# Changes to a nanobody against a cupin 2 domain protein

The target was a Cupin 2 conserved barrel domain-containing protein from Pseudomonadota.

Target sequence: MLKEEFFAGLEADDFAPAVSIERPVGYAMGEHQHDFDARALIIAGQITLQVAGIATTYSVGDVFRLAAGTPHHESAGPDGVTFLSGRRTQAV

Starting nanobody, numbered sequentially along the chain: EVQLLESGGGEVQPGGSLRLSCAASGFTFSANAMSWYRQAPGKQREWVSTITKKDRAYYAESVKGRFTISRDNAKNTLYLQMSSLRAEDTAVYYCAKKKSPGGFSDDEKYFYWGQGTLVTVKP

Folding the sequences together gives this model.
Amino acid sequence: MLKEEFFAGLEADDFAPAVSIERPVGYAMGEHQHDFDARALIIAGQITLQVAGIATTYSVGDVFRLAAGTPHHESAGPDGVTFLSGRRTQAV
Amino acid sequence: EVQLLESGGGEVQPGGSLRLSCAASGFTFSANAMSWYRQAPGKQREWVSTITKKDRAYYAESVKGRFTISRDNAKNTLYLQMSSLRAEDTAVYYCAKKKSPGGFSDDEKYFYWGQGTLVTVKP
Repeated sequence: MLKEEFFAGLEADDFAPAVSIERPVGYAMGEHQHDFDARALIIAGQITLQVAGIATTYSVGDVFRLAAGTPHHESAGPDGVTFLSGRRTQAV
Repeated sequence: EVQLLESGGGEVQPGGSLRLSCAASGFTFSANAMSWYRQAPGKQREWVSTITKKDRAYYAESVKGRFTISRDNAKNTLYLQMSSLRAEDTAVYYCAKKKSPGGFSDDEKYFYWGQGTLVTVKP
């Protein structure tokens, strides 16, 4: 997905403006969850998310999507990861 | 029932102009972001432009400065003004909206699509 298309989608769905997030090589975080919806475009490296026992690796141009309250693990790939992250707090 | 009907496609010389229209019904038009996509023969469908419910416009780099997205909420109509057309702009153009505005996913399977209108830029 292109950056401009990603930004248009964030605004269209009432997400906050994206922020750049970097994670180094060796980054891993055990099971956790957020109180917000996340939508993120990978712009460098890779990230692996494990959700409900299923691991998915996201690379440059991929978008990952996590609903608020979704338990997950995450780890950066062999070159780390950089992604543009949008958050949306649900109104109800 | 959601309906999206594109019109205004045709043949044009390089450097020419066309205006595409998309007549919309079956939903609250002004409460939805609206998009244009295009598909050239043998290629994947690509994003062209989006107008948000606040009337902010976003464009693919390949069309920025040449295409203008707009809409008329009173007429439930989306527009794409195309100028300085090139051979690479030859495609079927689709208007699209998300099935559920503010939904979790932006995957194409969660969009309504029109039937498309063909734009041909002659060599």

All structures and binding effects here were model predictions, and experiments might show otherwise.

## Arg56 to Lys and Lys98 to Thr

Changing binder Arg56 to Lys and Lys98 to Thr appeared to compromise predicted binding severely. In the starting design, which remained the parent, Arg56 in CDR2 formed a salt bridge with target Glu11, and Lys98 in CDR3 formed one with target Asp13. The variant could not be placed reliably on the target, and neither change could be blamed alone.

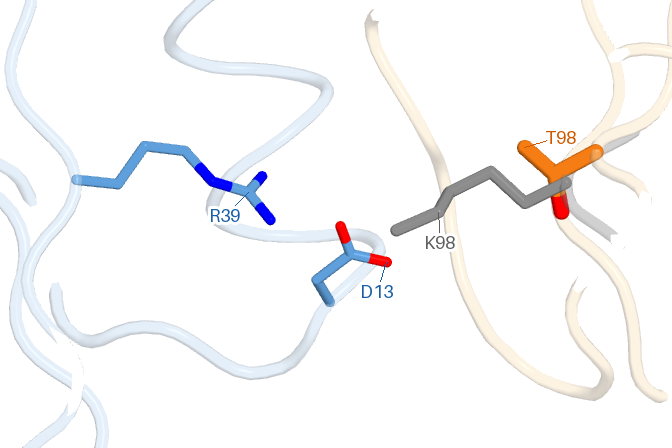
Lys98 to Thr, with the old side chain in gray, the new one in orange, and target Asp13 and Arg39 in blue. These views use one predicted model apiece and draw its polar contacts as dashes; the discussion ignores those that don't recur across predictions.

## Lys54 to Arg and Phe104 to Leu

The variant with Lys54 to Arg and Phe104 to Leu was judged better in predicted binding and became the parent. Lys54 had made no lasting contact, whereas Arg54 formed salt bridges with target Glu11 and Asp14 and hydrogen-bonded to the Glu11 backbone, as a broad guanidinium group can. In CDR3, Leu104 lay against target Asp37 and Ala67, and its backbone hydrogen bond moved from target Arg39 to Arg65. This comparison could not divide the credit.

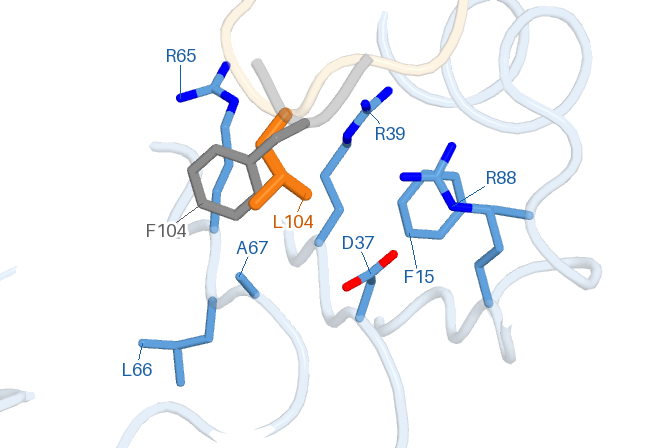
Phe104 to Leu, among target residues including Asp37, Arg39, Arg65 and Ala67.

## Thr52 to Asn

With Thr52 changed to Asn in CDR2, the variant was predicted to underperform the parent. Asn52 gained a hydrogen bond to target Glu11 but gave up threonine's packing against target Ala12. Binder Arg54 also lost both its links to Glu11, which probably cost more than the new bond returned.

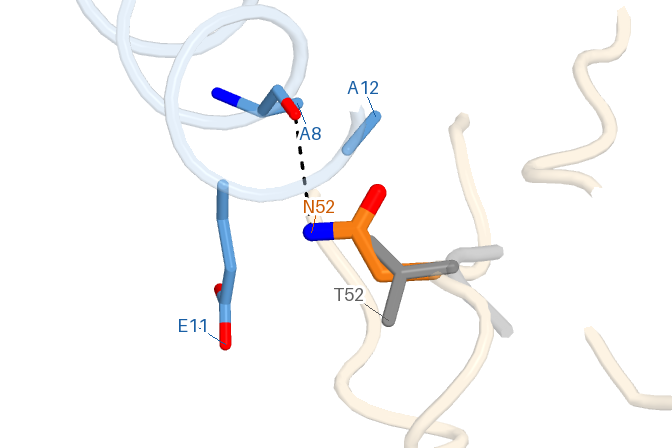
Thr52 to Asn, beside target Ala8, Glu11 and Ala12.

## Tyr59 to Phe and Lys98 to Asn

Set against the parent, the variant with Tyr59 to Phe and Lys98 to Asn was modelled to bind far more weakly. No dependable complex emerged. Tyr59 had only grazed target Glu4, so removing the salt bridge from Lys98 to target Asp13 was the likelier cause, though it was not tested alone.

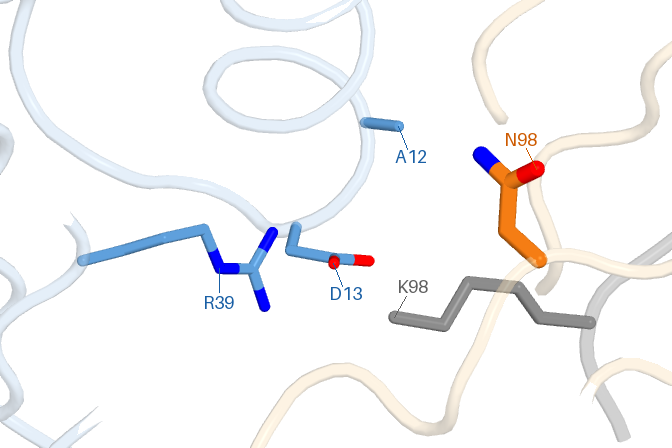
Lys98 to Asn, with target Ala12, Asp13 and Arg39.

## Tyr58 to Asn

For the Tyr58 to Asn variant, computed binding was weaker than the parent's. The CDR2 tyrosine had covered Phe7, Ala8 and Glu11 on a helical part of the target. Asparagine still touched Ala8 and hydrogen-bonded to Glu11 but no longer reached Phe7, and binder Arg54 let go of Glu11. This surface seemed to prefer a broad ring.

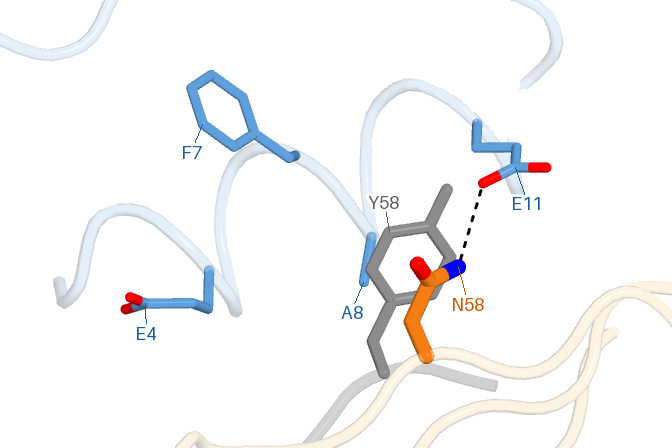
Tyr58 to Asn, facing target Glu4, Phe7, Ala8 and Glu11.

## Glu108 to Arg

Changing Glu108 to Arg appeared to boost predicted binding, and this variant became the parent. The CDR3 glutamate had no stable partner, while arginine formed a salt bridge with target Glu5, so the charge reversal plausibly suited this acidic stretch. Binder Leu104 also gained packing against target Leu66, and its backbone bond returned to target Arg39.

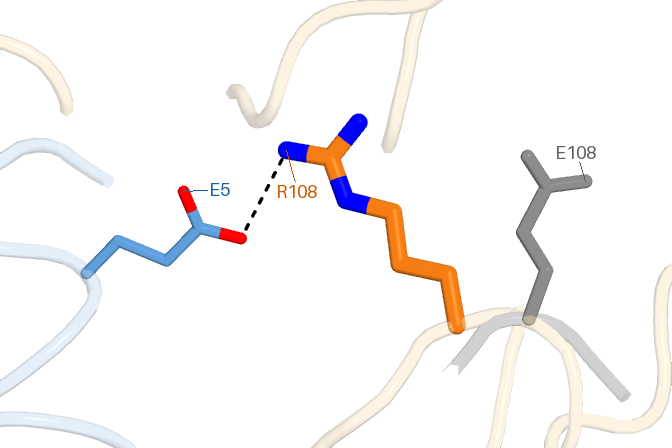
Glu108 to Arg, with target Glu5.

## Asp106 to Gln

The Asp106 to Gln variant was judged far worse than the parent in predicted binding. Asp106 had rested against target Arg39 and paired with target Arg65. Neutral glutamine could not keep that salt bridge and, in a shifted pose, merely brushed target Met1, Asp62 and Val63. Backbone bonds from binder Gly102 to target Arg88 and binder Gly103 to target Arg39 also went, suggesting that the charge anchored the loop.

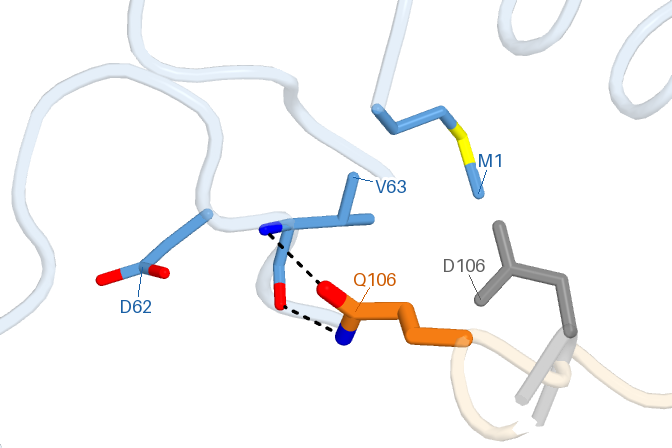
Asp106 to Gln, with the old binder laid onto the new pose near target Met1, Asp62 and Val63.

## Arg54 to Phe and Tyr59 to His

Together, Arg54 to Phe and Tyr59 to His were predicted to leave the variant far behind the parent. Phe54 lay against target Glu11 but could not replace the salt bridges to that residue and target Asp14. His59, like the tyrosine, scarcely reached target Glu4, so the contacts did not show what it contributed to the loss.

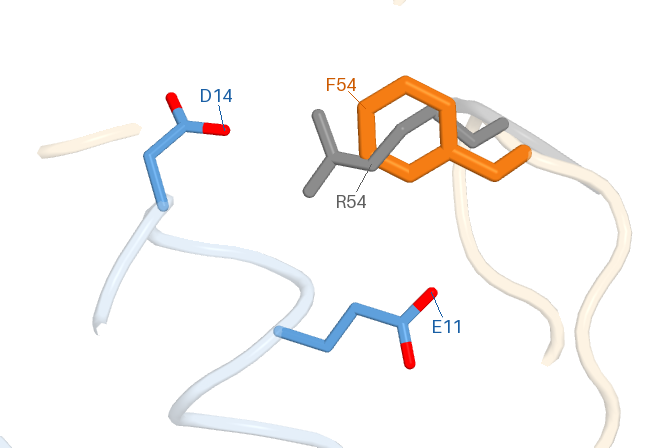
Arg54 to Phe, beside target Glu11 and Asp14.

## Arg54 to His

Compared with the parent, the Arg54 to His variant was expected to bind more weakly. Histidine, shorter and mostly uncharged, lost target Glu11 and only skimmed target Asp14. This single change supported the idea that arginine's reach and charge mattered here.

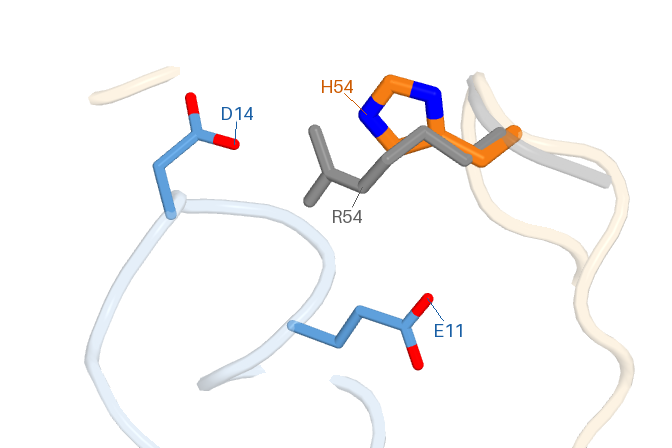
Arg54 to His, with target Glu11 and Asp14.

## Lys53 to Arg and Arg54 to Leu

For the variant with Lys53 to Arg and Arg54 to Leu, modelled binding was weaker than the parent's. Arg53 kept the salt bridge to target Asp14 and added a hydrogen bond to the backbone of target Ala12, but Leu54 found no lasting partner. An arginine next door apparently could not stand in for the one removed.

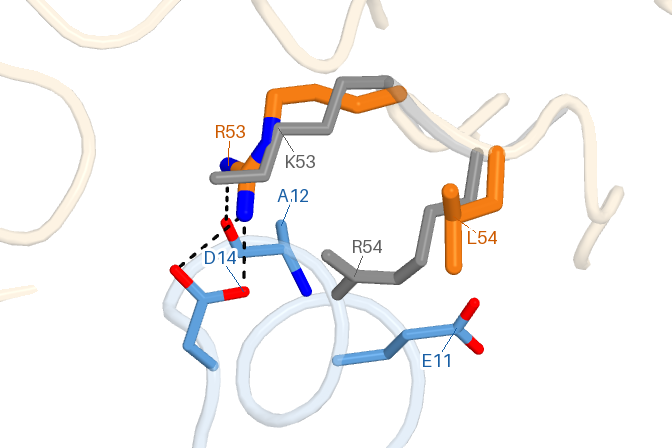
Lys53 to Arg and Arg54 to Leu, near target Glu11, Ala12 and Asp14.

## Lys53 to Gly and Lys98 to Gly

Changing both Lys53 and Lys98 to Gly appeared to compromise predicted binding. Their respective salt bridges to target Asp14 and Asp13 vanished, along with backbone bonds from binder Gly102 and Gly103. Binder Asp106 and Asp107 gained bridges to target Arg39 and Arg65, which may explain why the loss was milder than in the earlier variants lacking Lys98.

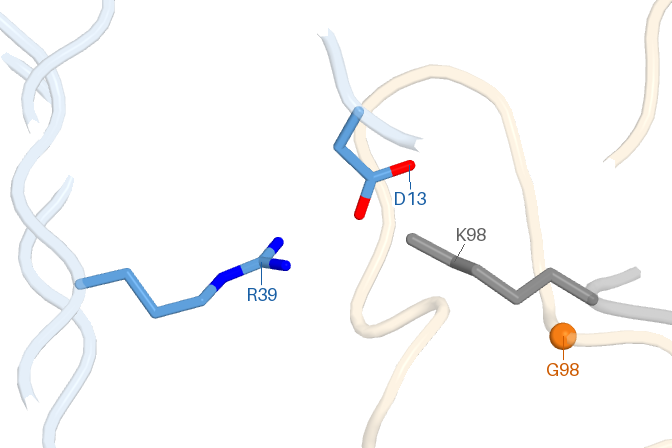
Lys98 to Gly, with target Asp13 and Arg39.

## Arg54 to Trp

The Arg54 to Trp variant was judged worse than the parent in predicted binding. Tryptophan leaned on target Glu11 without pairing with its charge. Binder Thr52 and Tyr58 picked up hydrogen bonds to that glutamate, but these did not seem to repay the lost salt bridges.

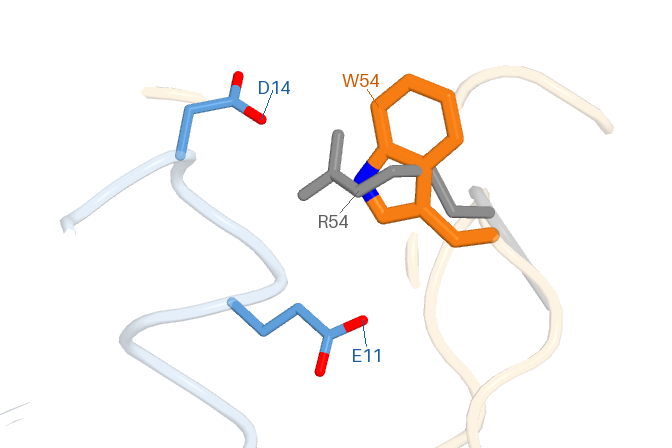
Arg54 to Trp, beside target Glu11 and Asp14.

## Lys53 to Glu and Arg108 to Tyr

With Lys53 to Glu and Arg108 to Tyr, the variant was predicted to underperform the parent. Glu53 touched target Ala12 but put a negative charge near target Asp14, the lysine's former partner. Tyr108 lost the bridge to target Glu5. Both changes removed positive charge opposite an acidic surface, and either could have hurt.

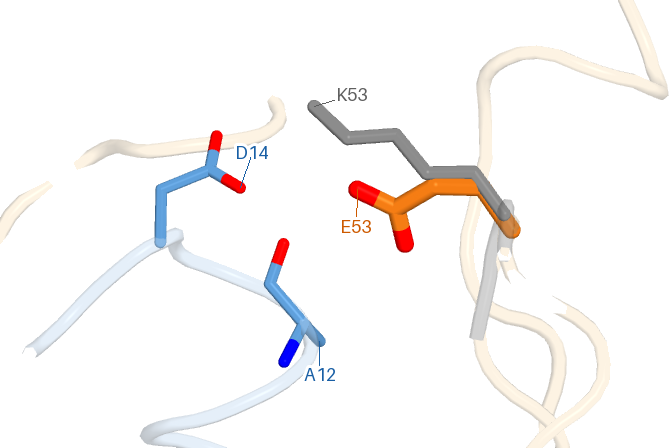
Lys53 to Glu, with target Ala12 and Asp14.

## Gly102 to Glu

Against the parent, the Gly102 to Glu variant was modelled to bind more weakly. The glycine backbone had hydrogen-bonded to target Asp13 and Arg88, whereas glutamate held no contact. Binder Gly103 and Leu104 also lost their backbone bonds to target Arg39. The loop probably needed glycine's small size or flexibility to sit closely.

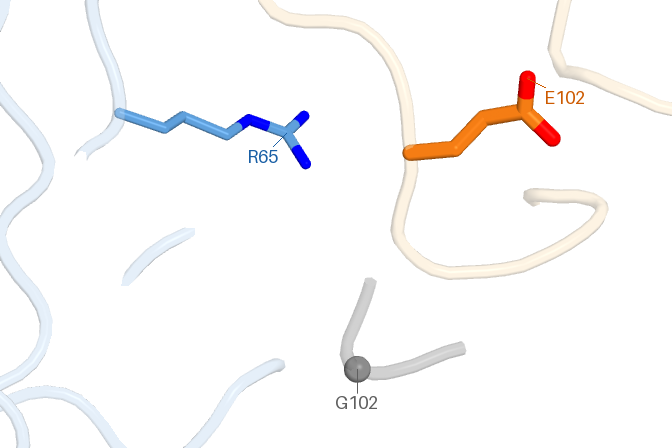
Gly102 to Glu, with the old binder laid onto the new pose and target Arg65 shown.

## Gly103 to Ser

For the Gly103 to Ser variant, computed binding was stronger, and it became the parent. Serine made the same backbone hydrogen bond to target Arg39 as glycine, so the contacts did not explain the gain. A less flexible CDR3 loop was one possible reason.

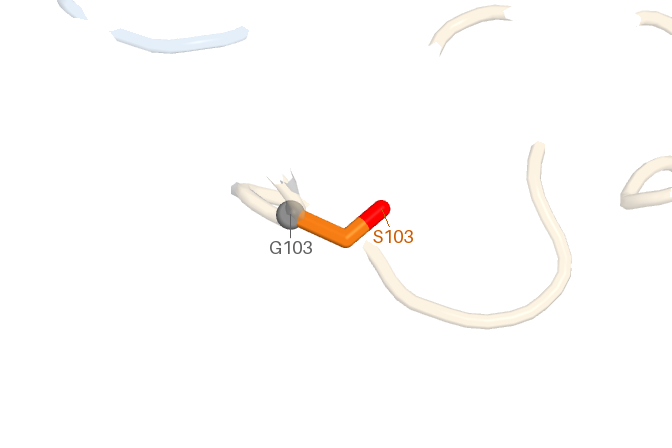
Gly103 to Ser, with no target residue close enough to be drawn.

## Thr52 to Asn, revisited

On the new parent, Thr52 to Asn again appeared to compromise predicted binding. This time Asn52 kept contact with target Ala12 while hydrogen-bonding to target Glu11, yet binder Arg54 still lost its hold on Glu11. Competition for that glutamate would fit both results.

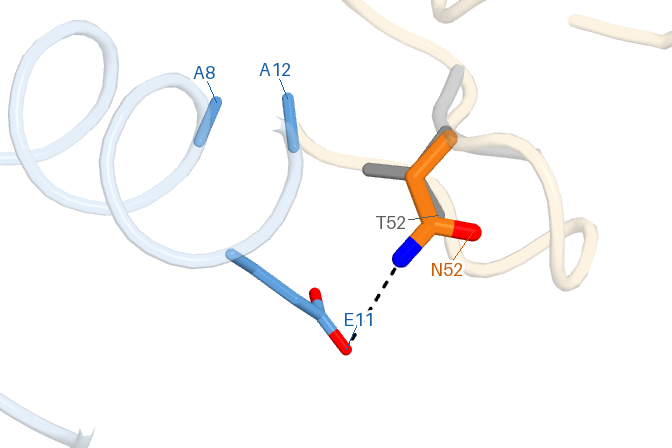
Thr52 to Asn, with target Ala8, Glu11 and Ala12.

## Ala31 to Ser

The Ala31 to Ser variant was judged about equivalent to the parent in predicted binding and was not kept. Neither residue at this CDR1 position engaged the target steadily, so the added hydroxyl presumably had little to offer.

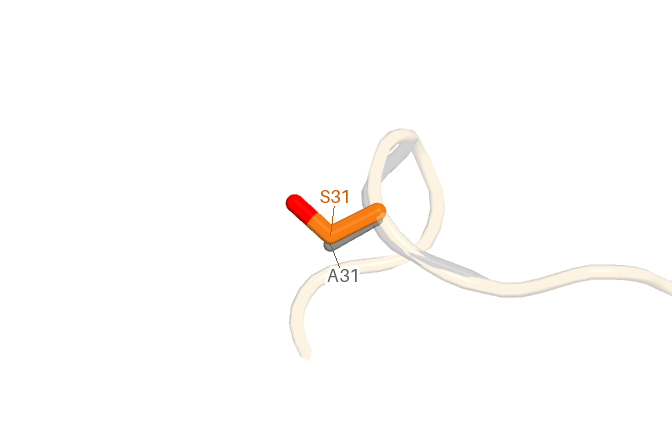
Ala31 to Ser, with no target residue near enough to be shown.

## Leu104 to Met

With Leu104 changed to Met, the variant was predicted to roughly match the parent, and leucine stayed. Methionine kept the packing against target Arg65, Leu66 and Ala67 and added target Asp37, but lost the backbone bond to target Arg39. The patch seemed to tolerate another hydrophobic shape.

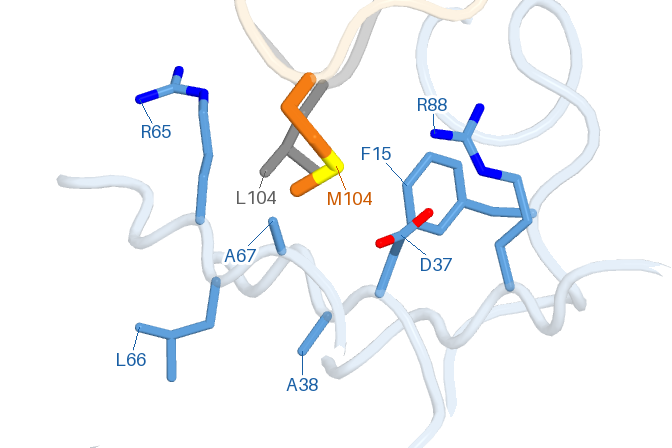
Leu104 to Met, among target residues including Asp37, Arg65, Leu66 and Ala67.

## Leu104 to Phe

The Leu104 to Phe variant and the parent were expected to bind about equally, so the parent stood. The ring kept leucine's contacts and added target Asp37, while contacts elsewhere slipped, including the bond from binder Tyr37 to target Glu5. Since restoring the original residue mattered little, the earlier paired gain probably came mainly from Arg54.

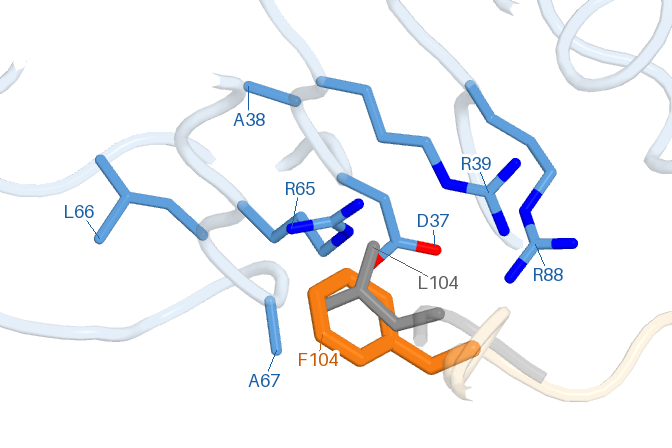
Leu104 to Phe, with target residues including Asp37, Arg39, Arg65, Leu66 and Ala67.

## The final design

The best design carried Lys54 to Arg, Gly103 to Ser, Phe104 to Leu and Glu108 to Arg. It had a confidently modelled interface and was predicted to bind far better than the starting nanobody.

Final sequence: EVQLLESGGGEVQPGGSLRLSCAASGFTFSANAMSWYRQAPGKQREWVSTITKRDRAYYAESVKGRFTISRDNAKNTLYLQMSSLRAEDTAVYYCAKKKSPGSLSDDRKYFYWGQGTLVTVKP

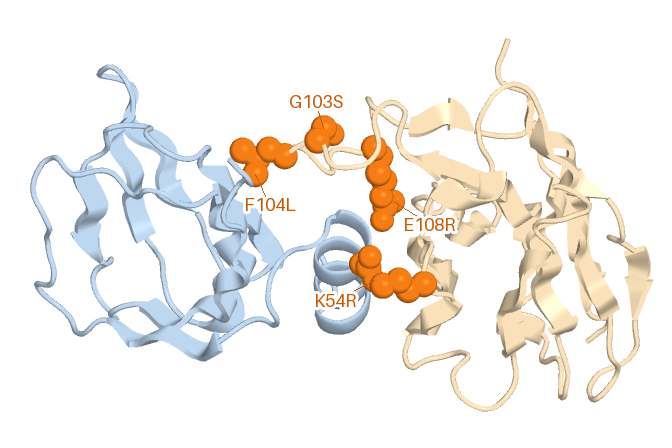
The whole final complex, with the target in pale blue, the binder in pale orange and the side chains that differ from the start as orange spheres.

## What the predictions favored

The predictions favored positive binder side chains along the target's acidic stretch of Glu5, Glu11, Asp13 and Asp14. Arginines at binder positions 54 and 108 had the clearest support, while Lys53, Arg56 and Lys98 made salt bridges but were changed only in pairs. Binder Thr52 and the aromatic Tyr58 supplied packing on the same stretch, alongside untested framework contacts from Tyr37 and Trp47.

Opposite the target's basic Arg39, Arg65 and Arg88, they favored a CDR3 with glycine at 102, serine at 103, a sizeable hydrophobic residue at 104 (Leu, Met or Phe) and an acidic Asp106. The changes to avoid were those that removed salt bridges, put an acid beside target Asp14, added bulk at binder position 102, or traded Arg54's hold on target Glu11 for a neutral hydrogen bond.